The target is a RES domain-containing protein from Pseudomonadota.

Target sequence: MGRLLDCTMLWAENICYAGSGARSEENRASGFRPAFCDSATGVVYASCFADGRPAPFHLLDGLPDELVVARAPGGRVCAVKPSVVSGFVRERRFFTRDQAAAWMSEPALH

Starting minibinder sequence: SPIKIKIKLESENGEIVVLEIEIKSEYQIEELIYLLEGPKIKYIDIENFKKLIEVTKNKEAKSKLKKLLKVIEAQQQ

In silico complex, binder last:
């Protein structure tokens, strides 16, 4: 089984990318919004709360049940399929965290 | 100075992940609250978590952190 994307790994990603521009807090003013892409289908999902409202940071609760692998005791989505990658949408294009960080590091082009 | 909190989490992949987070903003407090409600917490720095609660100005966020602290303390006793 491939490695699941779970809440723990999202935290690890946020720490790893701190200061790079690949966190929502760092890139929201540049038009990025937190999102996920299912690499198996190419479908992009905005990061949303369980009720469908856009979330200001990465969380798994808004992803469709077909991607969900595990839930916490309170019903929160805890893990999704290994094909799901965290990233961002800007101007209707999906960026991985590395791609968003690269975009943010080119200040002369913005 | 920013508050640093050491956390050990168990991933859904069965791995223990050790993180040290540095809280600098209200945004990070809101993010922390949301993420701590999901994963299995093996260890968290209780003393610095209490310091975070003390310095949190947002009343709703402070209340949520206090509730979370009670759950964490009950699990780690």
């Amino acid at each position: 089984m491939g490695r699941l994307l779970d809440c723990t790994m999202l935290w690890a990603e946020n720490i790893c990318y701190a200061g790079s521009g690949a966190r929502s807090e760092e890139n929201r003013a540049s038009g990025f919004r937190p999102a996920f892409c299912d690499s198996a289908t190419g479908v992009v999902y905005a990061s949303c709360f369980a009720d469908g409202r856009p979330a200001p940071f990465h969380l798994l609760d808004g992803l469709p049940d077909e991607l969900v692998v595990a839930r916490a005791p309170g019903g929160r989505v805890c893990a999704v399929k290994p094909s799901v990658v965290s990233g961002f949408v800007r101007e209707r294009r999906f960026f991985t965290r590395d791609q968003a960080a690269a975009w943010m590091s080119e200040p002369a082009l913005h | 100075s920013p508050i640093k909190i050491k956390i050990k989490l168990e991933s859904e992949n069965g791995e223990i992940v050790v993180l040290e987070i540095e809280i600098k903003s209200e945004y990070q407090i809101e993010e922390l609250i949301y993420l701590l409600e999901g994963p299995k917490i093996k260890y968290i720095d209780i003393e610095n978590f209490k310091k975070l609660i003390e310095v949190t100005k947002n009343k709703e966020a402070k209340s949520k952190l206090k509730k979370l602290l009670k759950v964490i303390e009950a699990q780690q006793q």

All structures and changes in binding described here are computed predictions, not laboratory observations.

Round 1 makes the substitution Q28K in the binder's first helix, where the glutamine only grazes target R23 and E25. The modelled interface improves, and this becomes the working design. K28 forms a salt bridge with target E25, which probably outweighs the costs: it sits near the like charge of target R23, binder E31 loses its salt bridge to that arginine, and binder S25 loses its hydrogen bond to target E25.

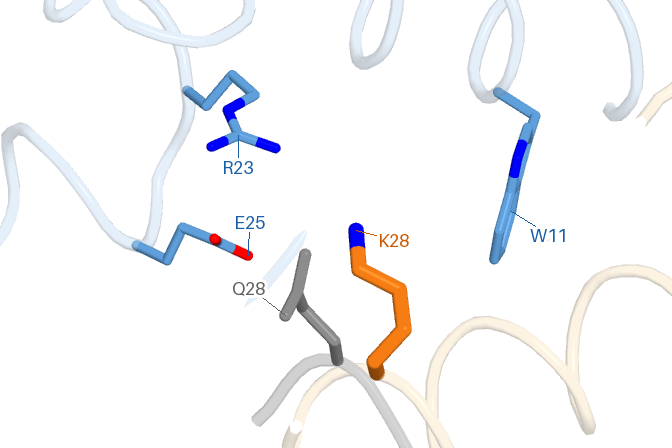
Q28K near target W11, R23 and E25, with the old side chain gray, the new one orange and target residues blue. Throughout, dashed lines are the polar contacts of just the one model drawn; a bond that most other predictions lack is treated as absent in the text.

Round 2 tries L19F on the second strand, where the leucine rests against target W11. The variant performs about the same in silico and is not kept. F19 reaches target I15 as well as W11, but binder E12 loses contact with target A70 and C78, so gains and losses may cancel.

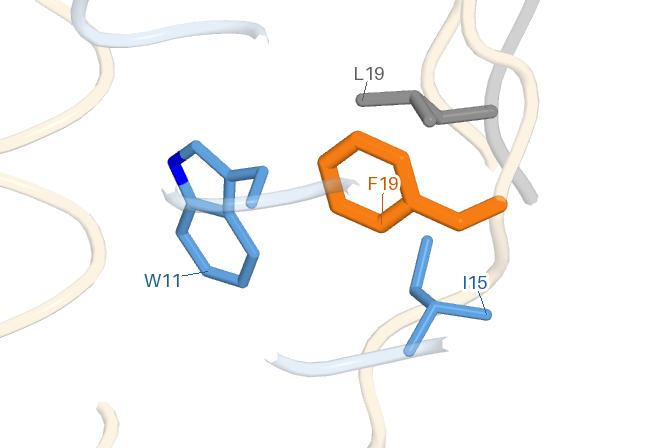
L19F beside target W11 and I15.

In round 3, N58S changes a binder loop residue that has no steady contact with the target. The modelled interface holds level, and N58 stays. Serine makes no lasting contact either, as one might expect when small polar residues are exchanged away from the interface.

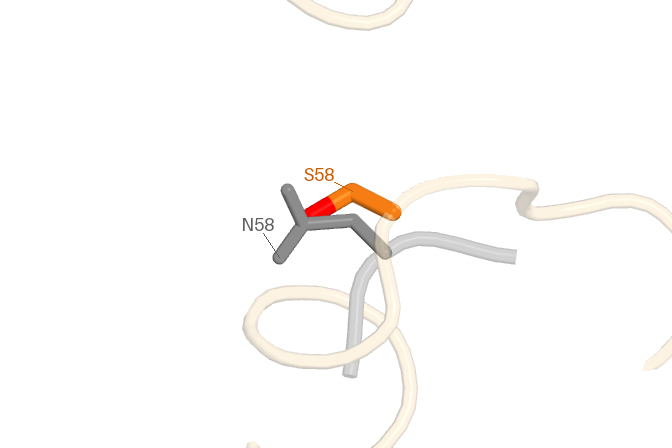
N58S, with no target residue close enough to draw.

Round 4 pairs L9Y on the first strand with Y34Q in the first helix. L9 lies against target T8, and Y34 against target F57, L59 and R76. The modelled interface deteriorates sharply, and both are dropped. The binder can no longer be placed with confidence, so its new contacts are unknown. Losing an aromatic ring from a largely hydrophobic patch could be responsible, as could crowding near target T8.

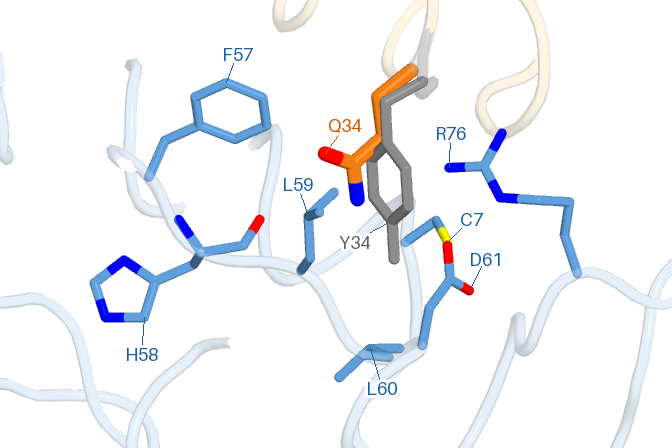
Y34Q amid target residues including F57, L59 and R76.

Round 5 combines L19F with P39A, in the loop after the first helix. L19 touches target W11, and P39 touches target T8. The pair far outperforms the working design in silico and takes its place. F19 again spans target W11 and I15, A39 only brushes T8, and binder S11 and V17 gain contacts with target M9 and A12, respectively. Since L19F alone was neutral, P39A appears to make the difference, by itself or together with F19. Removing the rigid proline may let the binder settle more comfortably.

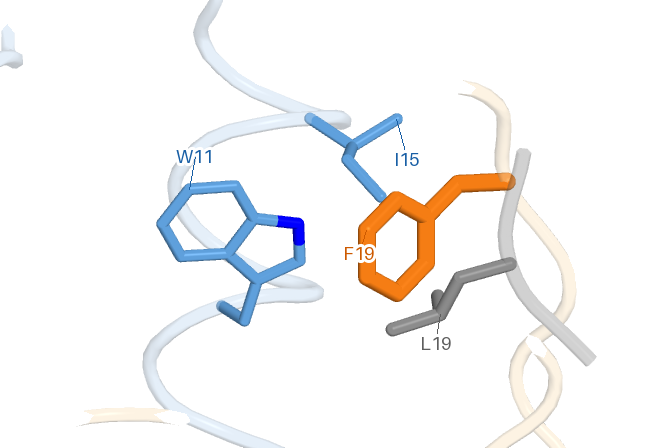
L19F shown with target W11 and I15.

Round 6 introduces E20I at a second-strand position with no stable target contact. This variant underperforms badly in silico and is discarded. Isoleucine does not engage the target either, and the contacts do not explain the result.

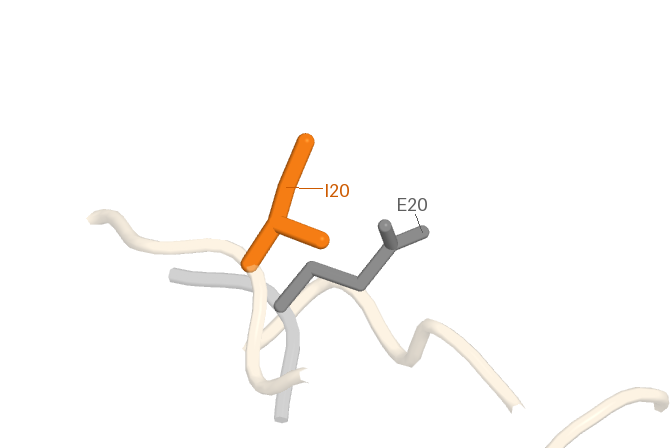
E20I, with no target residue near enough to show.

Round 7 tests Q75E in the third helix, where the glutamine has no lasting partner on the target. The modelled interface is essentially unchanged, so Q75 remains. The glutamate also finds no partner, and its charge is probably too remote to matter.

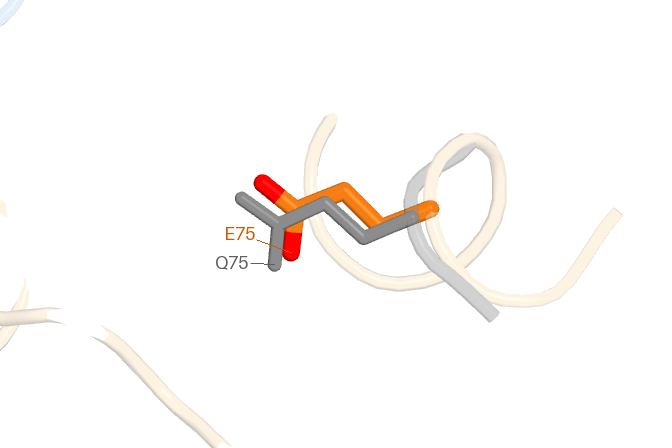
Q75E, with no target residue within drawing range.

Round 8 makes E15Y on the second strand together with K28R. E15 forms a salt bridge with target R3 and touches M9, while K28 pairs with target E25 close to R23. The modelled interface deteriorates greatly, and neither is kept. Y15 merely leans on target R3, and R28 lies against target W11, still near the positive R23. Both salt bridges are gone, a likely cause, though this round cannot divide the cost between the substitutions.

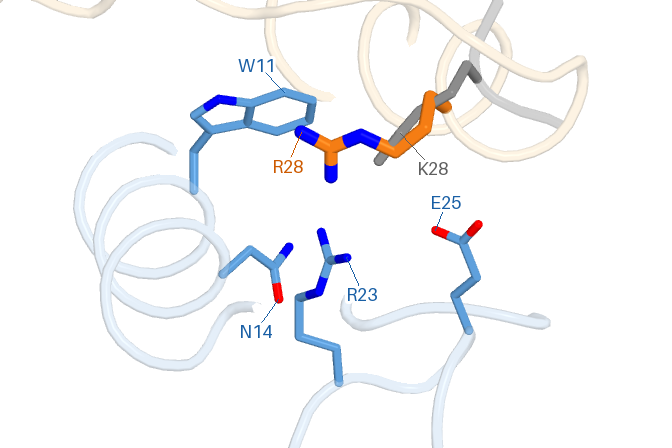
K28R among target W11, N14, R23 and E25.

In round 9, E10T on the first strand accompanies E30H in the first helix. E10 skims target T8, and E30 rests on target F57. The pair underperforms in silico and is set aside. T10 and H30 make the same contacts as their predecessors, so packing offers no explanation. Removing negative charge from a binder that faces several arginines may play a part.

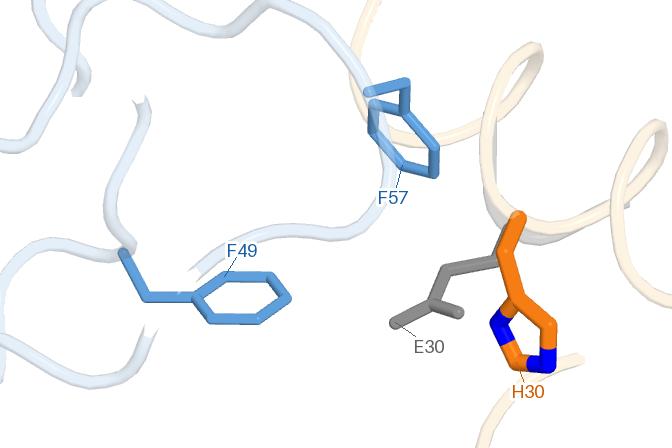
E30H next to target F49 and F57.

Round 10 changes E10 alone, with E10D, at that same glancing contact with target T8. The modelled interface deteriorates markedly, and glutamate stays. D10 has no steady target contact. Binder S11 and V17 lose target M9 and A12, although binder E12 and F19 gain contacts. Aspartate suits strands poorly and may disturb this one, but that would not account for round 9, since threonine favors strands.

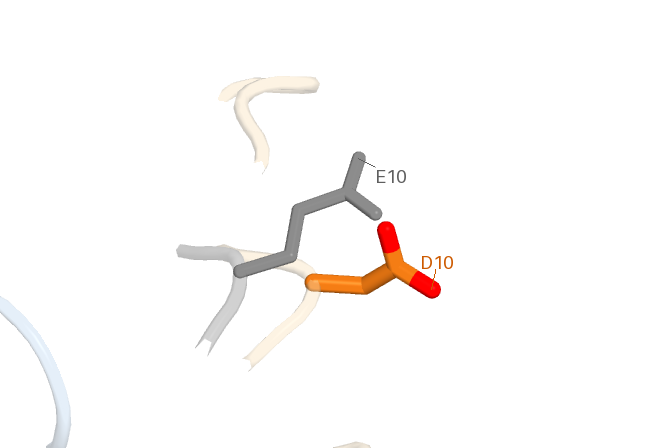
E10D, with no target residue close enough to appear.

Round 11 takes E15Y by itself, replacing the glutamate that pairs with target R3 and touches M9. It underperforms in silico and is not adopted. Y15 lies against target R3 but cannot offer it an opposite charge, which suggests that the salt bridge is worth more than the packing. The loss is milder than in round 8, so K28R probably added harm there.

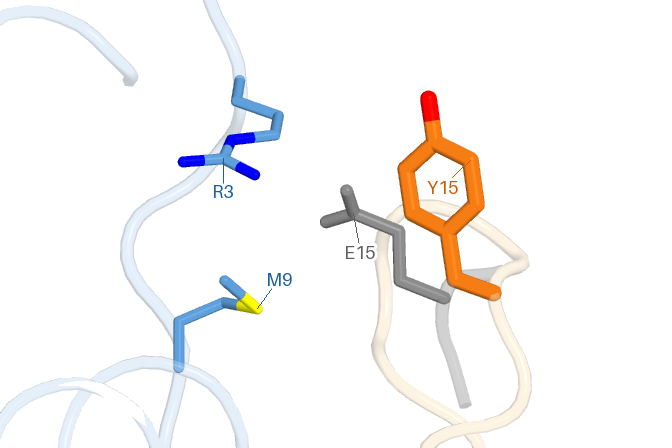
E15Y beside target R3 and M9.

Round 12 turns to Y34L, where the tyrosine now contacts target F49, F57, L59 and R76. In silico the variant underperforms by a wide margin, so Y34 is retained. Leucine keeps target F57, L59 and R76, and its backbone hydrogen-bonds to R76, but it no longer reaches F49. Hydrophobicity alone seems insufficient here, and the site may need tyrosine's length, flat ring or hydroxyl.

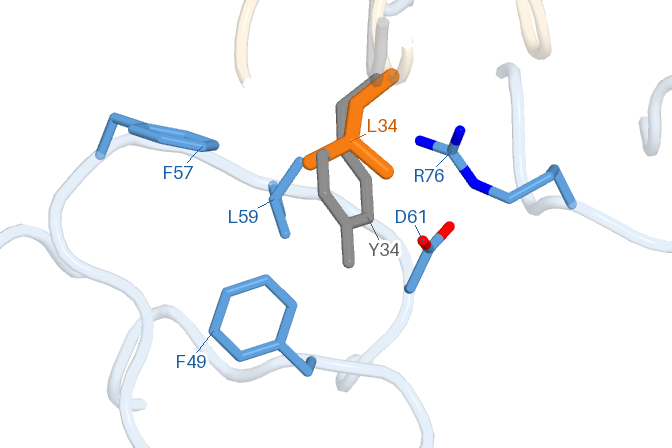
Y34L with target F49, F57, L59, D61 and R76.

Round 13 combines K28Q with G38V at the end of the first helix. K28 pairs with target E25 near R23, while G38 scarcely meets target C7, A72 and C78. The modelled interface improves greatly, giving a new working design. V38 nestles against target C7 and C78. Q28 makes only faint contacts, but binder S25 regains its hydrogen bond to target E25. Valine plausibly fills space that glycine left empty, and round 1 favored lysine over glutamine, yet neither substitution is tested alone on this background.

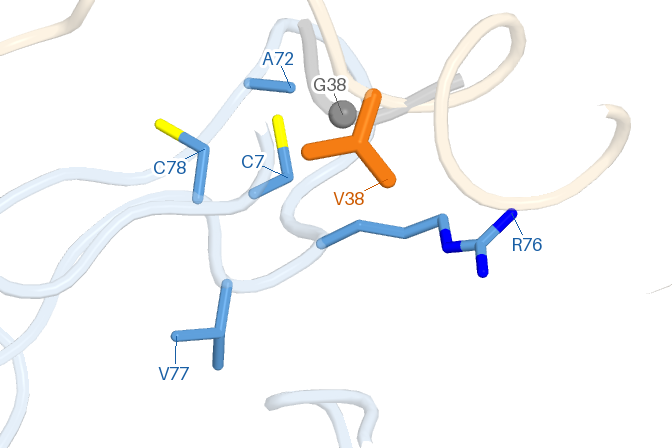
G38V facing target C7, A72, R76, V77 and C78.

Round 14 tries N13D, in the loop between the first two strands, with F19M. N13 touches target R3 and L4 and hydrogen-bonds to the L4 backbone, while F19 covers target W11, A12 and I15. The modelled interface deteriorates, and the pair is dropped. D13 keeps the hydrogen bond and adds a salt bridge to target R3, but M19 holds only W11. Reduced hydrophobic coverage may outweigh the new charge pair, although the aspartate could carry its own cost.

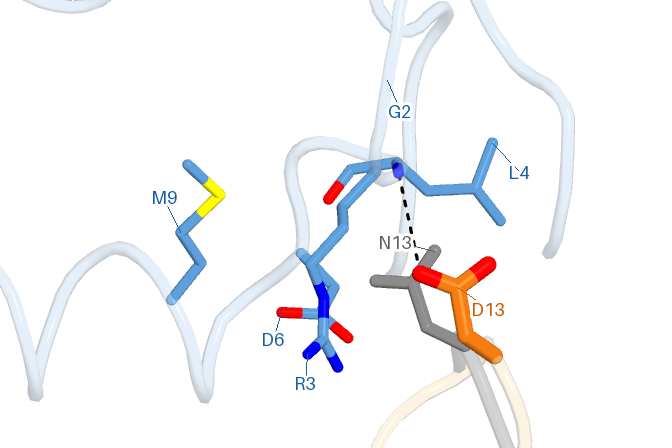
N13D near target G2, R3, L4, D6 and M9.

Round 15 makes Y34F and A39G. In the working design, Y34 sits against target C7, F57 and L59 and hydrogen-bonds to the backbone of L60, while A39 lightly touches target C7. The variant underperforms severely in silico and is rejected. No reliable bound arrangement emerges. Phenylalanine lacks the hydroxyl needed for that hydrogen bond, and glycine may loosen the loop, so either could contribute.

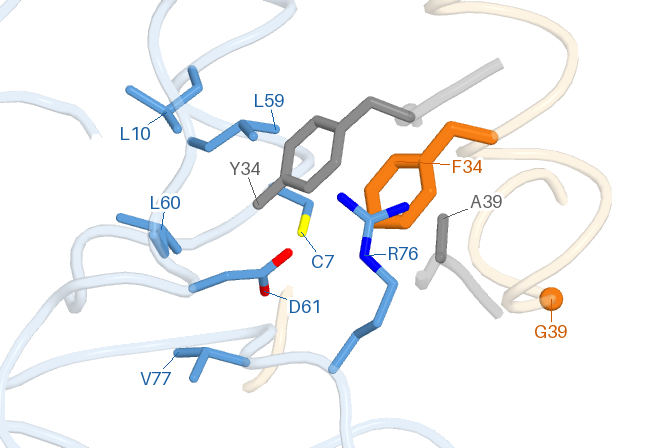
Y34F and A39G with target residues including C7, L59 and L60.

Round 16 places E12L in the loop between the first two strands. E12 lies along target D6, C78 and A79, and its backbone hydrogen-bonds to D6. The modelled interface deteriorates steeply, and E12 stays. Leucine preserves the interactions with target D6 but loses C78 and A79, and neighboring binder N13 stops packing against target L4. The branched, nonpolar side chain may seat this loop less well.

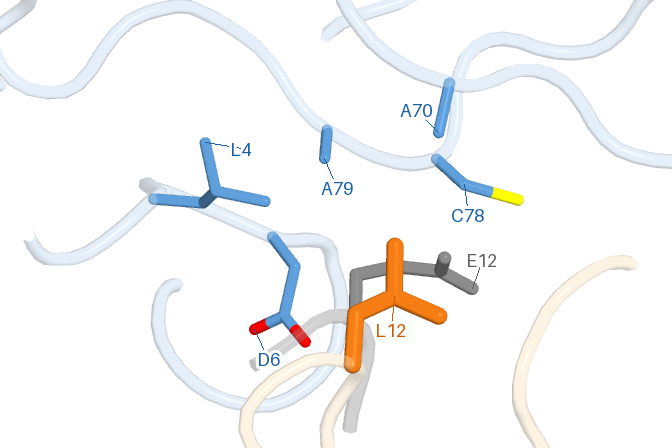
E12L among target L4, D6, A70, C78 and A79.

Round 17 pairs E12I with E37S in the first helix. E12 contacts target D6, C78 and A79, and E37 forms a salt bridge with target R76. The pair underperforms in silico and is not carried forward. I12 keeps the backbone hydrogen bond and touches target L4, D6 and A79, but not C78, while S37 hardly reaches R76. Losing either the C78 contact or the salt bridge could explain the decline.

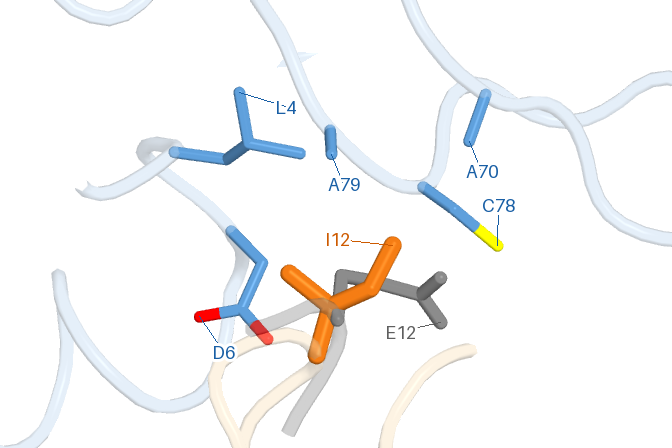
E12I shown with target L4, D6, A70, C78 and A79.

Round 18 tests V38W, where the valine fits against target C7 and C78. A large deterioration of the modelled interface follows, and valine is kept. Tryptophan leaves both cysteines and lies against target R76 instead, suggesting that it is too bulky for the space valine occupies.

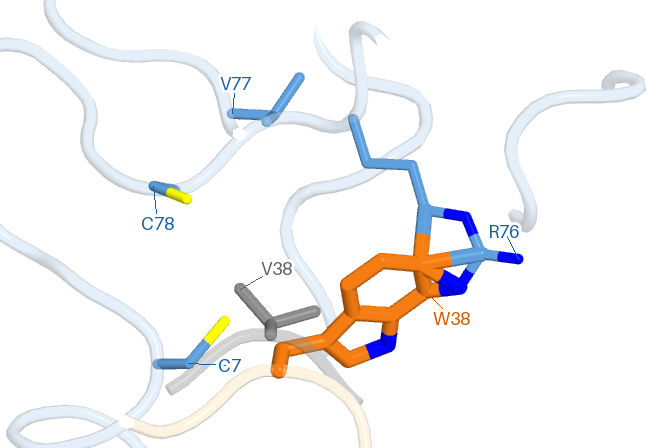
V38W beside target C7, R76, V77 and C78.

The best design overall is the working design from round 13. It carries L19F, G38V and P39A, with position 28 back to its original glutamine. It far outperforms the starting design in silico, and its interface is predicted with confidence.

Final sequence: SPIKIKIKLESENGEIVVFEIEIKSEYQIEELIYLLEVAKIKYIDIENFKKLIEVTKNKEAKSKLKKLLKVIEAQQQ

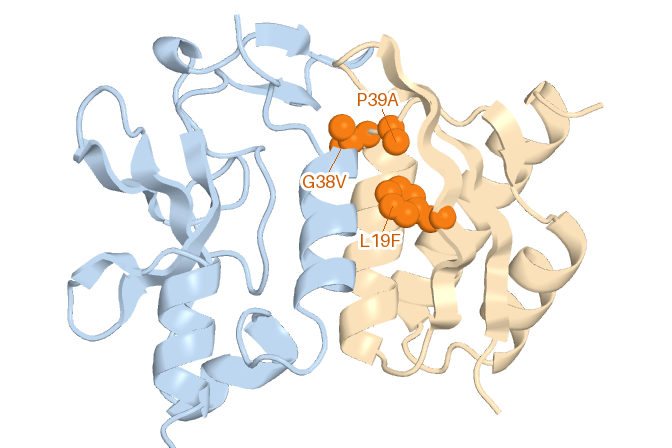
The whole final complex, with the target pale blue, the binder pale orange and side chains that differ from the start as orange spheres.

The predictions favor a binder that covers the target's helical face at C7, T8, W11, A12 and I15 with hydrophobic side chains, here L9, F19, I21, L32 and L35. They favor alanine over proline at binder position 39, at least alongside F19, and a compact residue such as valine at position 38, against target C7 and C78. Binder Y27 and Y34 cover the target loop around F57. Position 34 appears to need tyrosine, whose ring packs there while its hydroxyl reaches the backbone of target L60.

Around this core, the predictions favor acidic side chains facing the target's arginines: binder E15 with R3, E31 with R23 and E37 with R76, although only E15 is tested alone. They also favor keeping binder E12 and N13 against target D6 and L4. The changes to avoid are great bulk at position 38, branched hydrophobic residues at 12, and replacements for Y34 or E15. Binder E10 and E20 are also best left as they are, since predicted binding can suffer even at positions that make little or no contact with the target.